Researcher: The target is a CYTH domain-containing protein from Actinomycetota: MPLEIERKFLVTGDPPVDGAETRLIEQGYLPTGEGGTEVRIRRNDDQCRLTVKHGSGLVRTEVDLTMSPADFDALWPLTEGARVTKVRHKVLDGGVEIEVDVFQGGLRGLCVAEVEFADRDQAGRYTPPAWFGREVTGLPEFGNRSLARNGRPGGDR

The starting binder is a nanobody, numbered sequentially rather than by an antibody scheme: QVQLVESGGALVQPGGSLRLSCAASGFTVYFYAMRWYRQAPGKEREWVAGIIGPDDMTKYEDSVKGRFTISRDDARNTVYLQMNSLKPEDTAVYYCAKANGFNPKDDALYWGQGTQVTVSS

Predicted complex (target, then binder):
């Protein structure tokens, strides 16, 4: 199982997105009762997926299923009030691939860069480019679930 | 079945304006990148403009920036290209295109039959 080590930053400058691969990502959370079950639907262009997670800590259940675009469209209205829509650019800068997410709609004004590393040494040596702002790695308020439910951290910050 | 039908091409004088329309069926334009391309006689097809996402993020080829505007009407499932300050070098067949994402270098998934724009005295 490959290690996933990433750092996440706000974007405050002008990212070099010219010529970058760009995709629309739409993600929403279906209403569920209490008890720690999360049902998420996500669309990345033509690829639609449904993910169910239950539990926390050491014992967790996660099921990830492919779904049709028609089923996605039928469920999408049920996610009202709990959505993240973003335009993702895959940017190559300094030999590193950076995912730059420009958030849309109610999250307009938020832009986040994510960099994935092969190991901790690479992550520790990484020097952020000038167009990165504050590092937000590991802050729960910048996770997709929190953004979907609570909006941008600190309101208008 | 995916269909893209371009219209609005015409003969115009330099400095004139045209609005091209692209009526789409078989898919919802909201969920995709939509692009305009053009092809002048004897030249390769070139990308002109693109639009993506609900906040209407747009990109333009340098020679048309400030003169052309891409837009979309989600209720009519239609994409437009407003062309102002037209020049003879804008003469081409214009194509509307559906794409996965917004990469100007990648080929579009589908495009229509095109509409002819001619800019001449």
């Amino acid at each position: 199982m490959p290690l996933e080590i990433e750092r996440k930053f706000l974007v405050t400058g002008d990212p070099p997105v010219d010529g970058a691969e760009t995709r629309l990502i739409e993600q929403g959370y279906l209403p569920t009762g209490e008890g720690g079950t999360e049902v998420r639907i996500r669309r990345n262009d033509d690829q639609c997926r449904l993910t169910v997670k239950h539990g926390s800590g050491l014992v967790r259940t996660e099921v990830d299923l492919t779904m049709s675009p028609a089923d996605f469209d039928a469920l999408w209205p049920l996610t009202e009030g709990a959505r993240v829509t973003k335009v993702r650019h895959k940017v190559l800068d300094g030999g590193v691939e950076i995912e730059v997410d420009v958030f849309q709609g109610g999250l307009r004004g938020l832009c986040v860069a994510e960099v994935e590393f092969a190991d901790r040494d690479q992550a520790g040596r990484y020097t952020p480019p000038a167009w990165f702002g504050r590092e937000v790695t590991g802050l729960p308020e910048f996770g997709n679930r929190s953004l979907a439910r609570n909006g941008r951290p600190g309101g208008d910050r | 079945q995916v269909q893209l039908v371009e219209s609005g091409g015409a003969l115009v004088q330099p400095g004139g304006s045209l609005r091209l329309s692209c009526a789409a069926s078989g898919f919802t334009v909201y969920f995709y990148a939509m692009r305009w391309y053009r092809q002048a006689p004897g030249k390769e097809r070139e990308w002109v403009a693109g639009i993506i996402g609900p906040d209407d993020m747009t990109k333009y080829e340098d020679s048309v920036k400030g003169r052309f505007t891409i837009s979309r009407d989600d209720a009519r499932n239609t994409v437009y290209l407003q062309m102002n300050s037209l020049k003879p070098e804008d003469t081409a067949v214009y194509y509307c295109a559906k794409a996965n994402g917004f990469n100007p270098k990648d080929d579009a998934l589908y495009w229509g039959q095109g509409t002819q724009v001619t800019v001449s005295s």

Where do they meet?

Modeller: The binder's CDR1 faces the target's charged E26, R43, D46 and D73. CDR2 covers target strand residues L24, V87 and V102 and reaches the loop around Q104, while CDR3 lies by target E21, T22 and D45. All structures and outcomes here are computed predictions, with no laboratory measurement behind them.

Researcher: Binder F31 rests against target E26, R43 and D73, G101 grazes T22, R23 and D45, and N103 meets E21. Would F31D/G101A/N103D hurt the grip?

Modeller: Yes, it is predicted to weaken binding, and no reliable pose emerges. Both new aspartates would face acidic target residues, so repulsion is plausible.

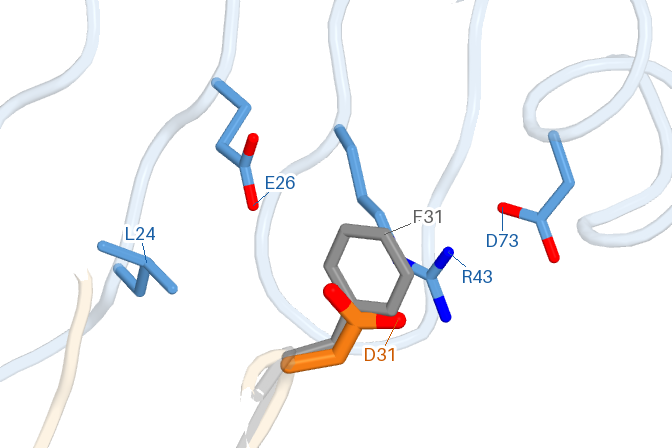
F31D overlaid on the earlier pose near target L24, E26, R43 and D73, with the old side chain gray, the new orange and target residues blue. Dashes in these pictures mark polar contacts in a single prediction; the discussion ignores those that don't recur across predictions.

Researcher: Binder Y32 hydrogen-bonds to target D46, while D55 bonds to Q104 and G105 and pairs with R108. Should F31Y/Y32N/D55A keep, gain or lose binding?

Modeller: It is expected to lose binding. Its placement is uncertain, but alanine cannot replace D55's salt bridge, and asparagine may fall short of target D46.

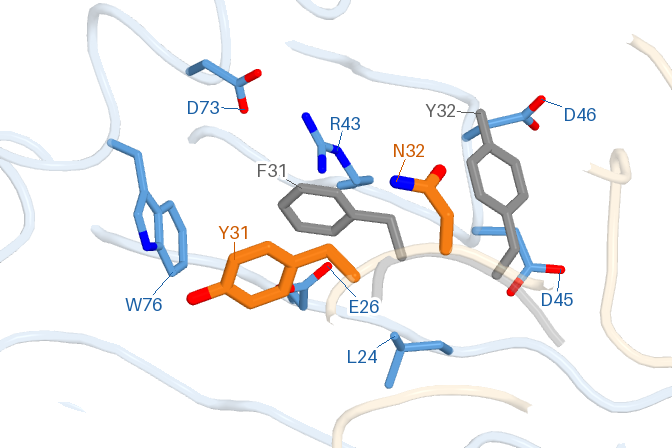
F31Y/Y32N beside target L24, E26, R43, D45, D46, D73 and W76.

Researcher: Binder M57 lies on target V87 and V102, Y30 brushes L24 and E26, and G101 makes only light contact. Is Y30S/M57L/G101T an upgrade?

Modeller: No, it is a predicted downgrade, without a dependable pose. Branched side chains may fit poorly where methionine and glycine were flexible.

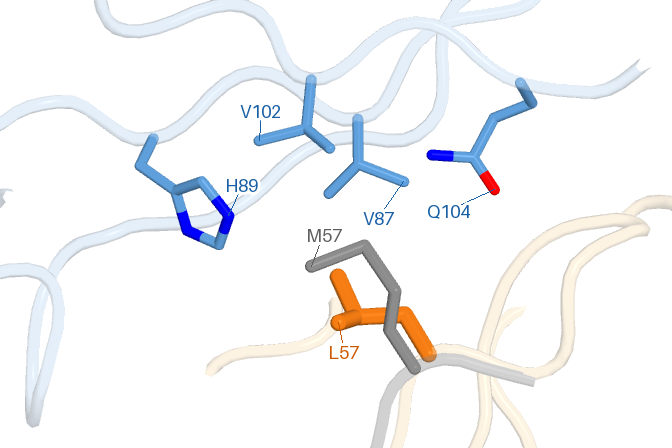
M57L near target V87, H89, V102 and Q104.

Researcher: True or false: Y32F alone, at the tyrosine bonded to target D46, would cost binding.

Modeller: True, the prediction is weaker binding and no settled pose. Only the hydroxyl is removed, which suggests its hydrogen bond matters.

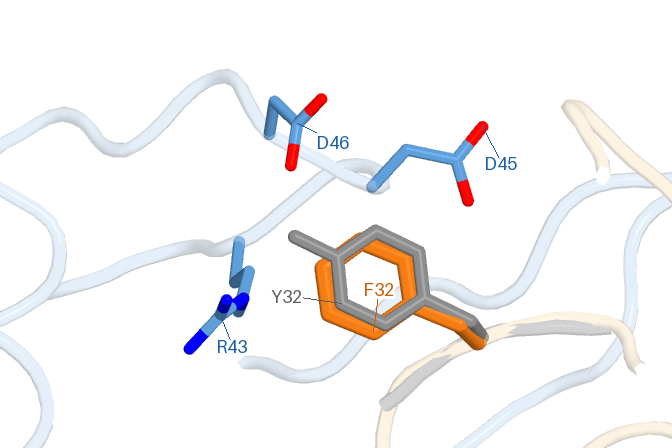
Y32F overlaid on the earlier pose, with target R43, D45 and D46.

Researcher: Binder I52 sits against target L24 and V87. Is Y32D/I52V/G101A deleterious?

Modeller: Yes, it is modelled as deleterious, with its contacts unresolved. Aspartate could repel target D46, and the smaller valine may leave a hydrophobic gap.

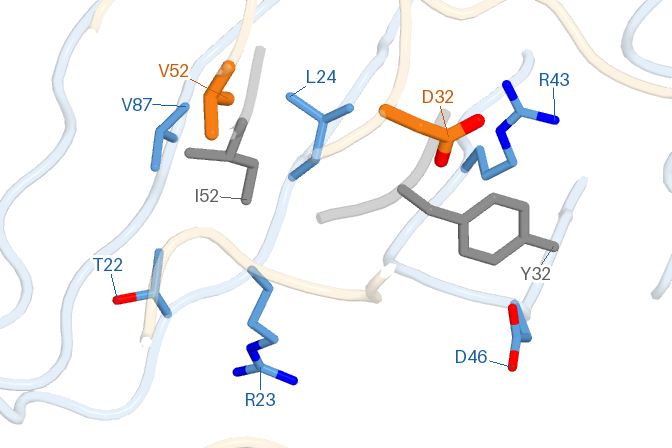
Y32D/I52V among target T22, R23, L24, R43, D46 and V87.

Researcher: Unlike Y32 and M57, binder P104 has no consistent target partner. Could Y32T/M57Y/P104Q tighten the hold?

Modeller: No, the computed hold is looser and the pose unclear. Losing the bond from Y32 might suffice, though these changes cannot be separated.

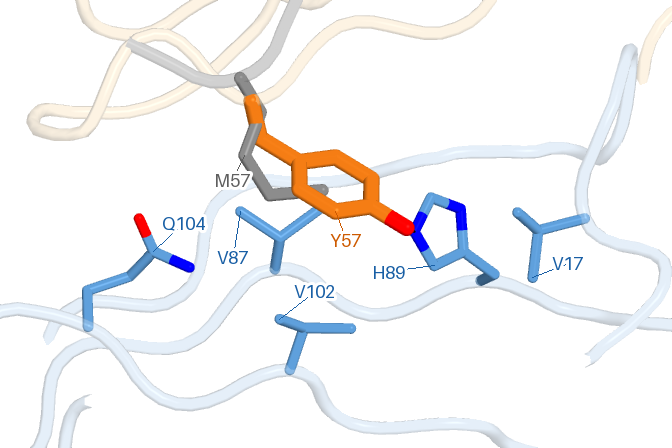
M57Y near target V17, V87, H89, V102 and Q104.

Researcher: Binder N100 leans on target D45, and D55 pairs with target R108. Would D55R/N100W hurt?

Modeller: Yes, weaker binding is predicted, with no trustworthy placement. Arginine would face a like charge, and tryptophan may crowd target D45.

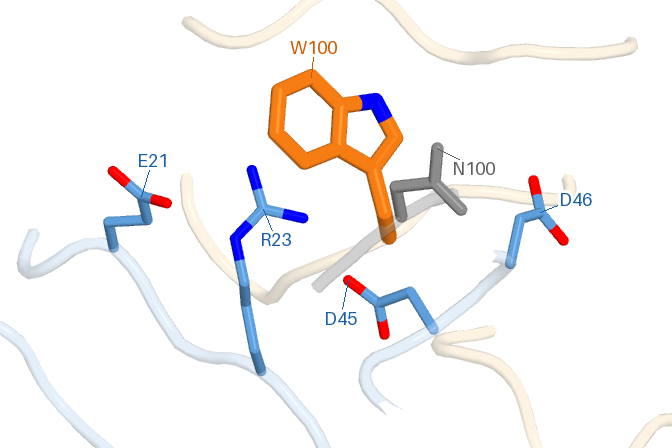
N100W overlaid on the earlier pose, with target E21, R23, D45 and D46.

Researcher: F31E/D55Q/N103R alters the binder's contacts around target E26, R108 and E21, respectively. Does it keep, gain or lose binding?

Modeller: A loss is expected. The geometry is uncertain, but the binder adds an acid near target E26 and D73 and removes one from beside R108, both probably unfavorable.

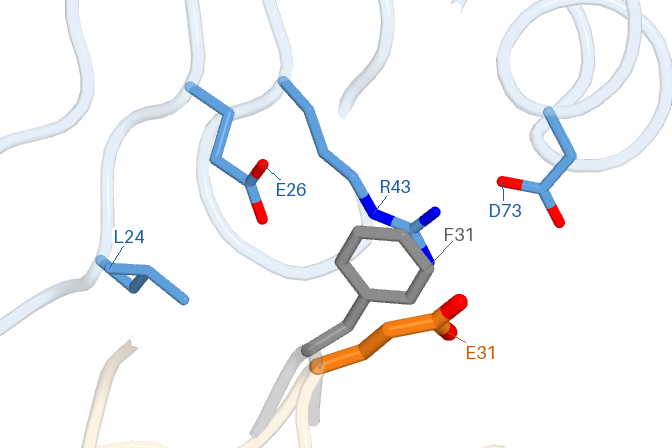
F31E overlaid on the earlier pose, with target L24, E26, R43 and D73.

Researcher: Is D55S/G101W an upgrade, replacing that salt-bridging aspartate and the glycine skimming target T22?

Modeller: No, it is a computed downgrade with no convincing pose. Serine lacks the charge, and tryptophan may not fit. The starting design remains the incumbent.

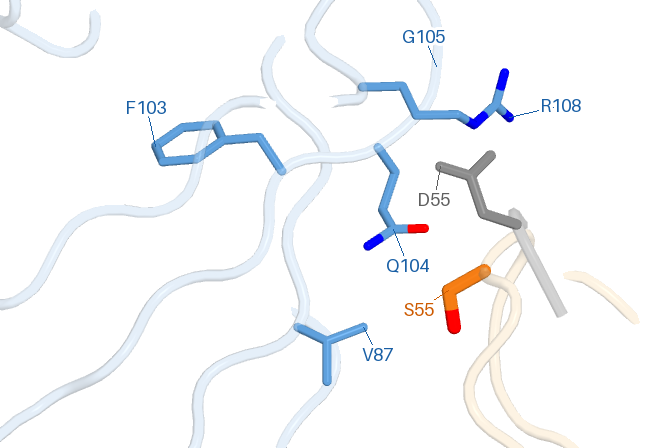
D55S near target V87, F103, Q104, G105 and R108.

Researcher: True or false: F31Y alone, at the ring against target E26, R43 and D73, would cost binding.

Modeller: False; it gains predicted binding and becomes the incumbent. Y31 still meets target E26 and R43, binder Y30 now hydrogen-bonds to E26, and Y32 reaches D45, although binder F102 loses its backbone bond to target T22. A more polar ring may suit this charged patch, so the earlier F31Y/Y32N/D55A loss probably comes from the accompanying changes.

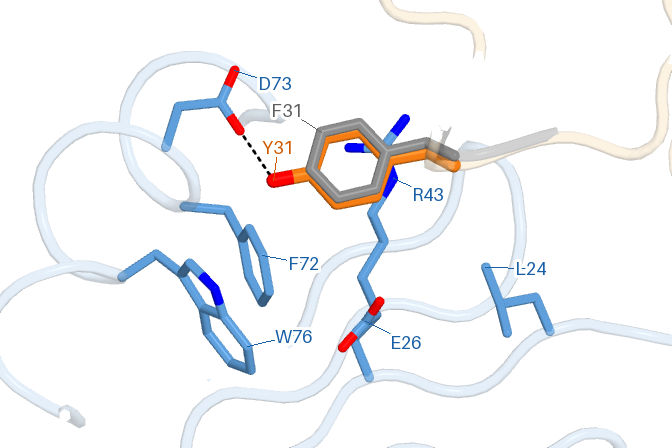
F31Y among target L24, E26, R43, F72, D73 and W76.

Researcher: Binder A33 and P104 lack steady contacts, and G101 just brushes target T22. Is A33L/G101S/P104K deleterious?

Modeller: No, it is predicted to be strongly advantageous, and all three changes carry forward. S101 settles against target A20, while L33 grazes target T22 and K104 target G19. Such light contacts hardly explain so large a gain. CDR3 may sit differently, but no single change can take the credit.

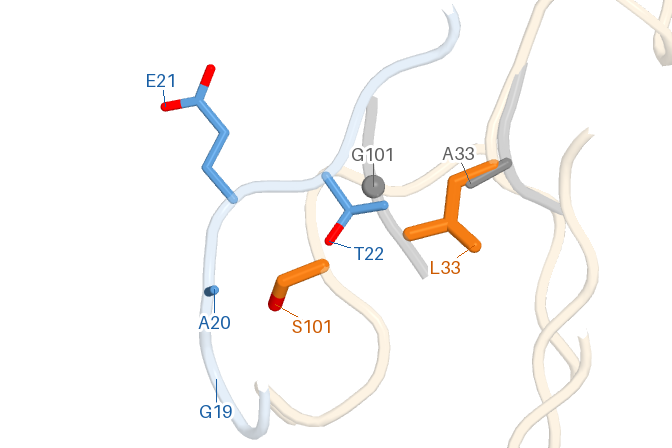
A33L/G101S with the old binder overlaid on the new pose, beside target G19, A20, E21 and T22.

Researcher: Binder G53 lies just within reach of target L24, V87 and Q104. Could G53L tighten the hold?

Modeller: No, the modelled hold is far looser, with no credible pose. There is probably no room for leucine, or the CDR2 turn needs glycine's backbone freedom.

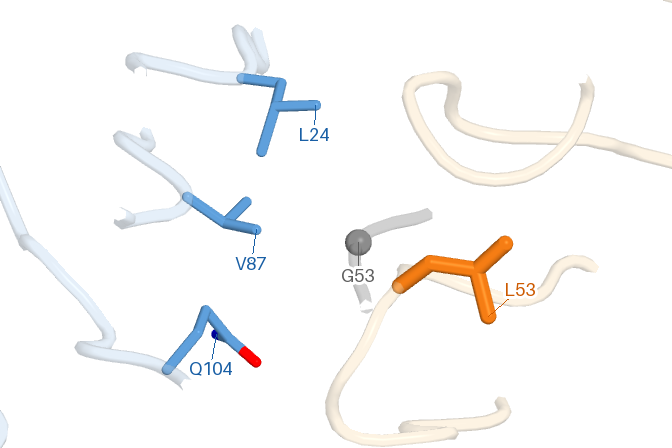
G53L beside target L24, V87 and Q104.

Researcher: Binder Y31 now rests on target R43, and N103 hydrogen-bonds to target D18. Would Y31R/N103G hurt the grip?

Modeller: No, it improves predicted binding, giving a new incumbent. R31 forms salt bridges with target E26 and D73, which may offset the like charge of nearby R43 and binder Y30's lost contacts. G103 only skims target D18 and G19, but its flexibility may permit the new backbone bond between binder F102 and target G19.

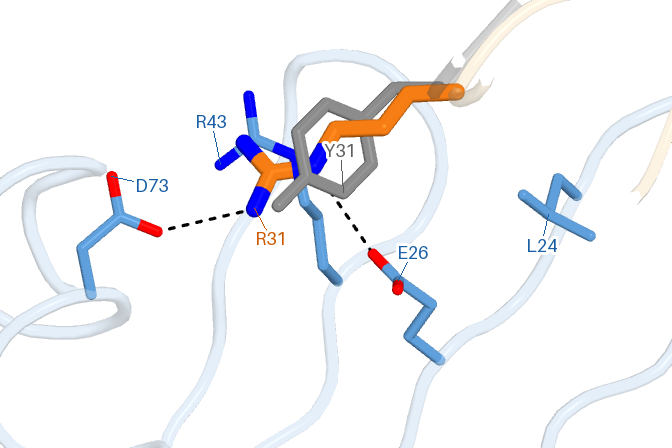
Y31R among target L24, E26, R43 and D73.

Researcher: Binder R31 holds those salt bridges, and N100 bonds backbone to backbone with target T22. Should R31Y/N100S keep, gain or lose binding?

Modeller: It is expected to keep it, so the incumbent stays. S100 retains the bond, which needs no particular side chain, and binder Y30 regains target L24 and E26. Tyrosine and arginine thus look like comparable options, and the previous round's gain may owe something to N103G.

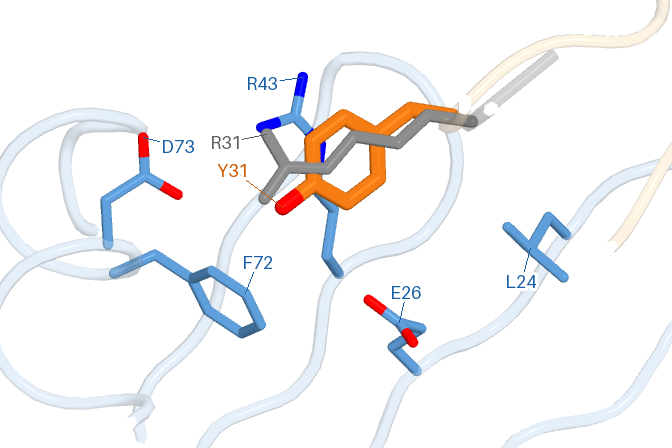
R31Y among target L24, E26, R43, F72 and D73.

Researcher: Besides N100's bond, binder F102 has backbone bonds to target G19 and A20 and nestles against T22 and H89, while binder K105 meets G19. Is N100Q/F102H/K105Y an upgrade?

Modeller: No, it is a predicted downgrade. Q100 bonds to target D46 instead, binder K98 loses its salt bridge there, H102 has no stable contact, and Y105 only brushes the target. New links, from binder S101 to target D45 and binder D107 to target R23, apparently cannot replace the lost backbone pairing.

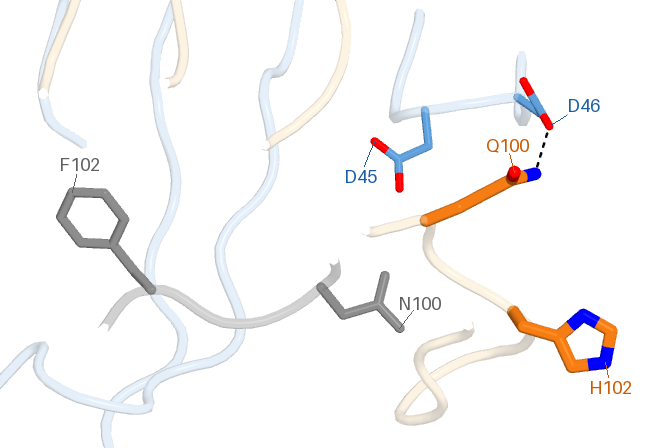
N100Q/F102H with the old binder overlaid on the new pose, near target D45 and D46.

Researcher: Binder K104 lightly touches target D18 and G19. True or false: K104N would cost binding.

Modeller: False; computed binding is retained, and the incumbent stands. N104 makes no lasting contact, while binder S101 picks up target G19 and F102 loses its bond to target A20. The lysine's charge seems dispensable.

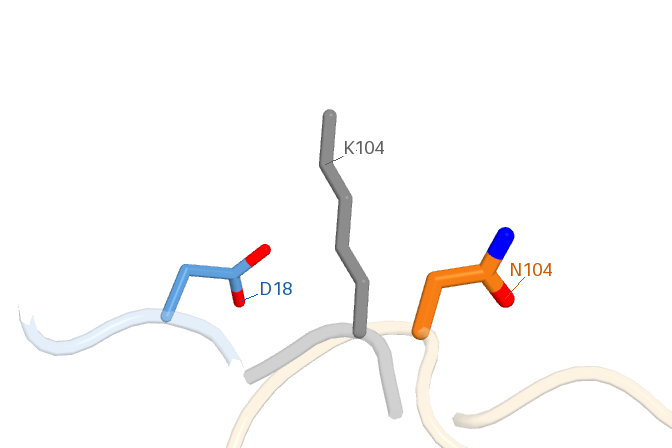
K104N near target D18.

Researcher: Which design ranks highest overall?

Modeller: The one carrying F31R/A33L/G101S/N103G/P104K, predicted to bind far better than the start: QVQLVESGGALVQPGGSLRLSCAASGFTVYRYLMRWYRQAPGKEREWVAGIIGPDDMTKYEDSVKGRFTISRDDARNTVYLQMNSLKPEDTAVYYCAKANSFGKKDDALYWGQGTQVTVSS

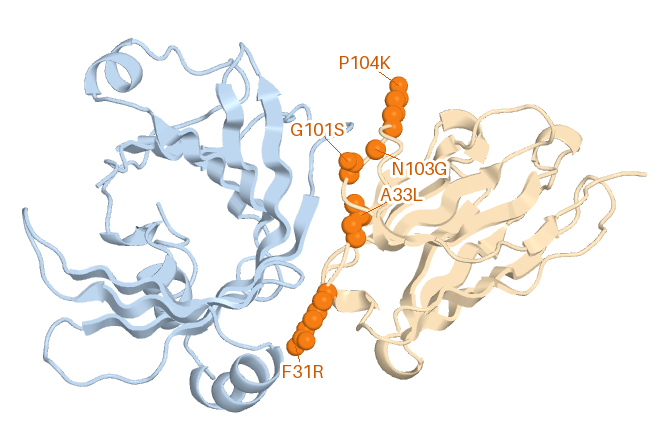
The final complex, with the target pale blue, the binder pale orange and side chains differing from the start as orange spheres.

Researcher: What does this target want from a binder?

Modeller: In CDR1, the predictions favor arginine or tyrosine at 31, by target E26 and R43, and tyrosine at 32, bonding to target D46. In CDR2, they favor glycine at 53, hydrophobic I52 and M57 over target V87, and aspartate at 55 for target R108. Binder K59 and K98 add salt bridges to target D18 and D46.

CDR3 appears to work largely through backbone bonds to target G19, A20 and T22, with binder F102 against target H89. Small residues at 101 and 103 and leucine at 33 accompany the gains, though none is tested alone, and 104 accepts lysine or asparagine.

The predictions disfavor removing the hydroxyl at 32 and, especially, placing leucine at 53. Less directly, the combined changes argue against acids at 31, losing the negative charge at 55, and disturbing CDR3's backbone pairing with the target.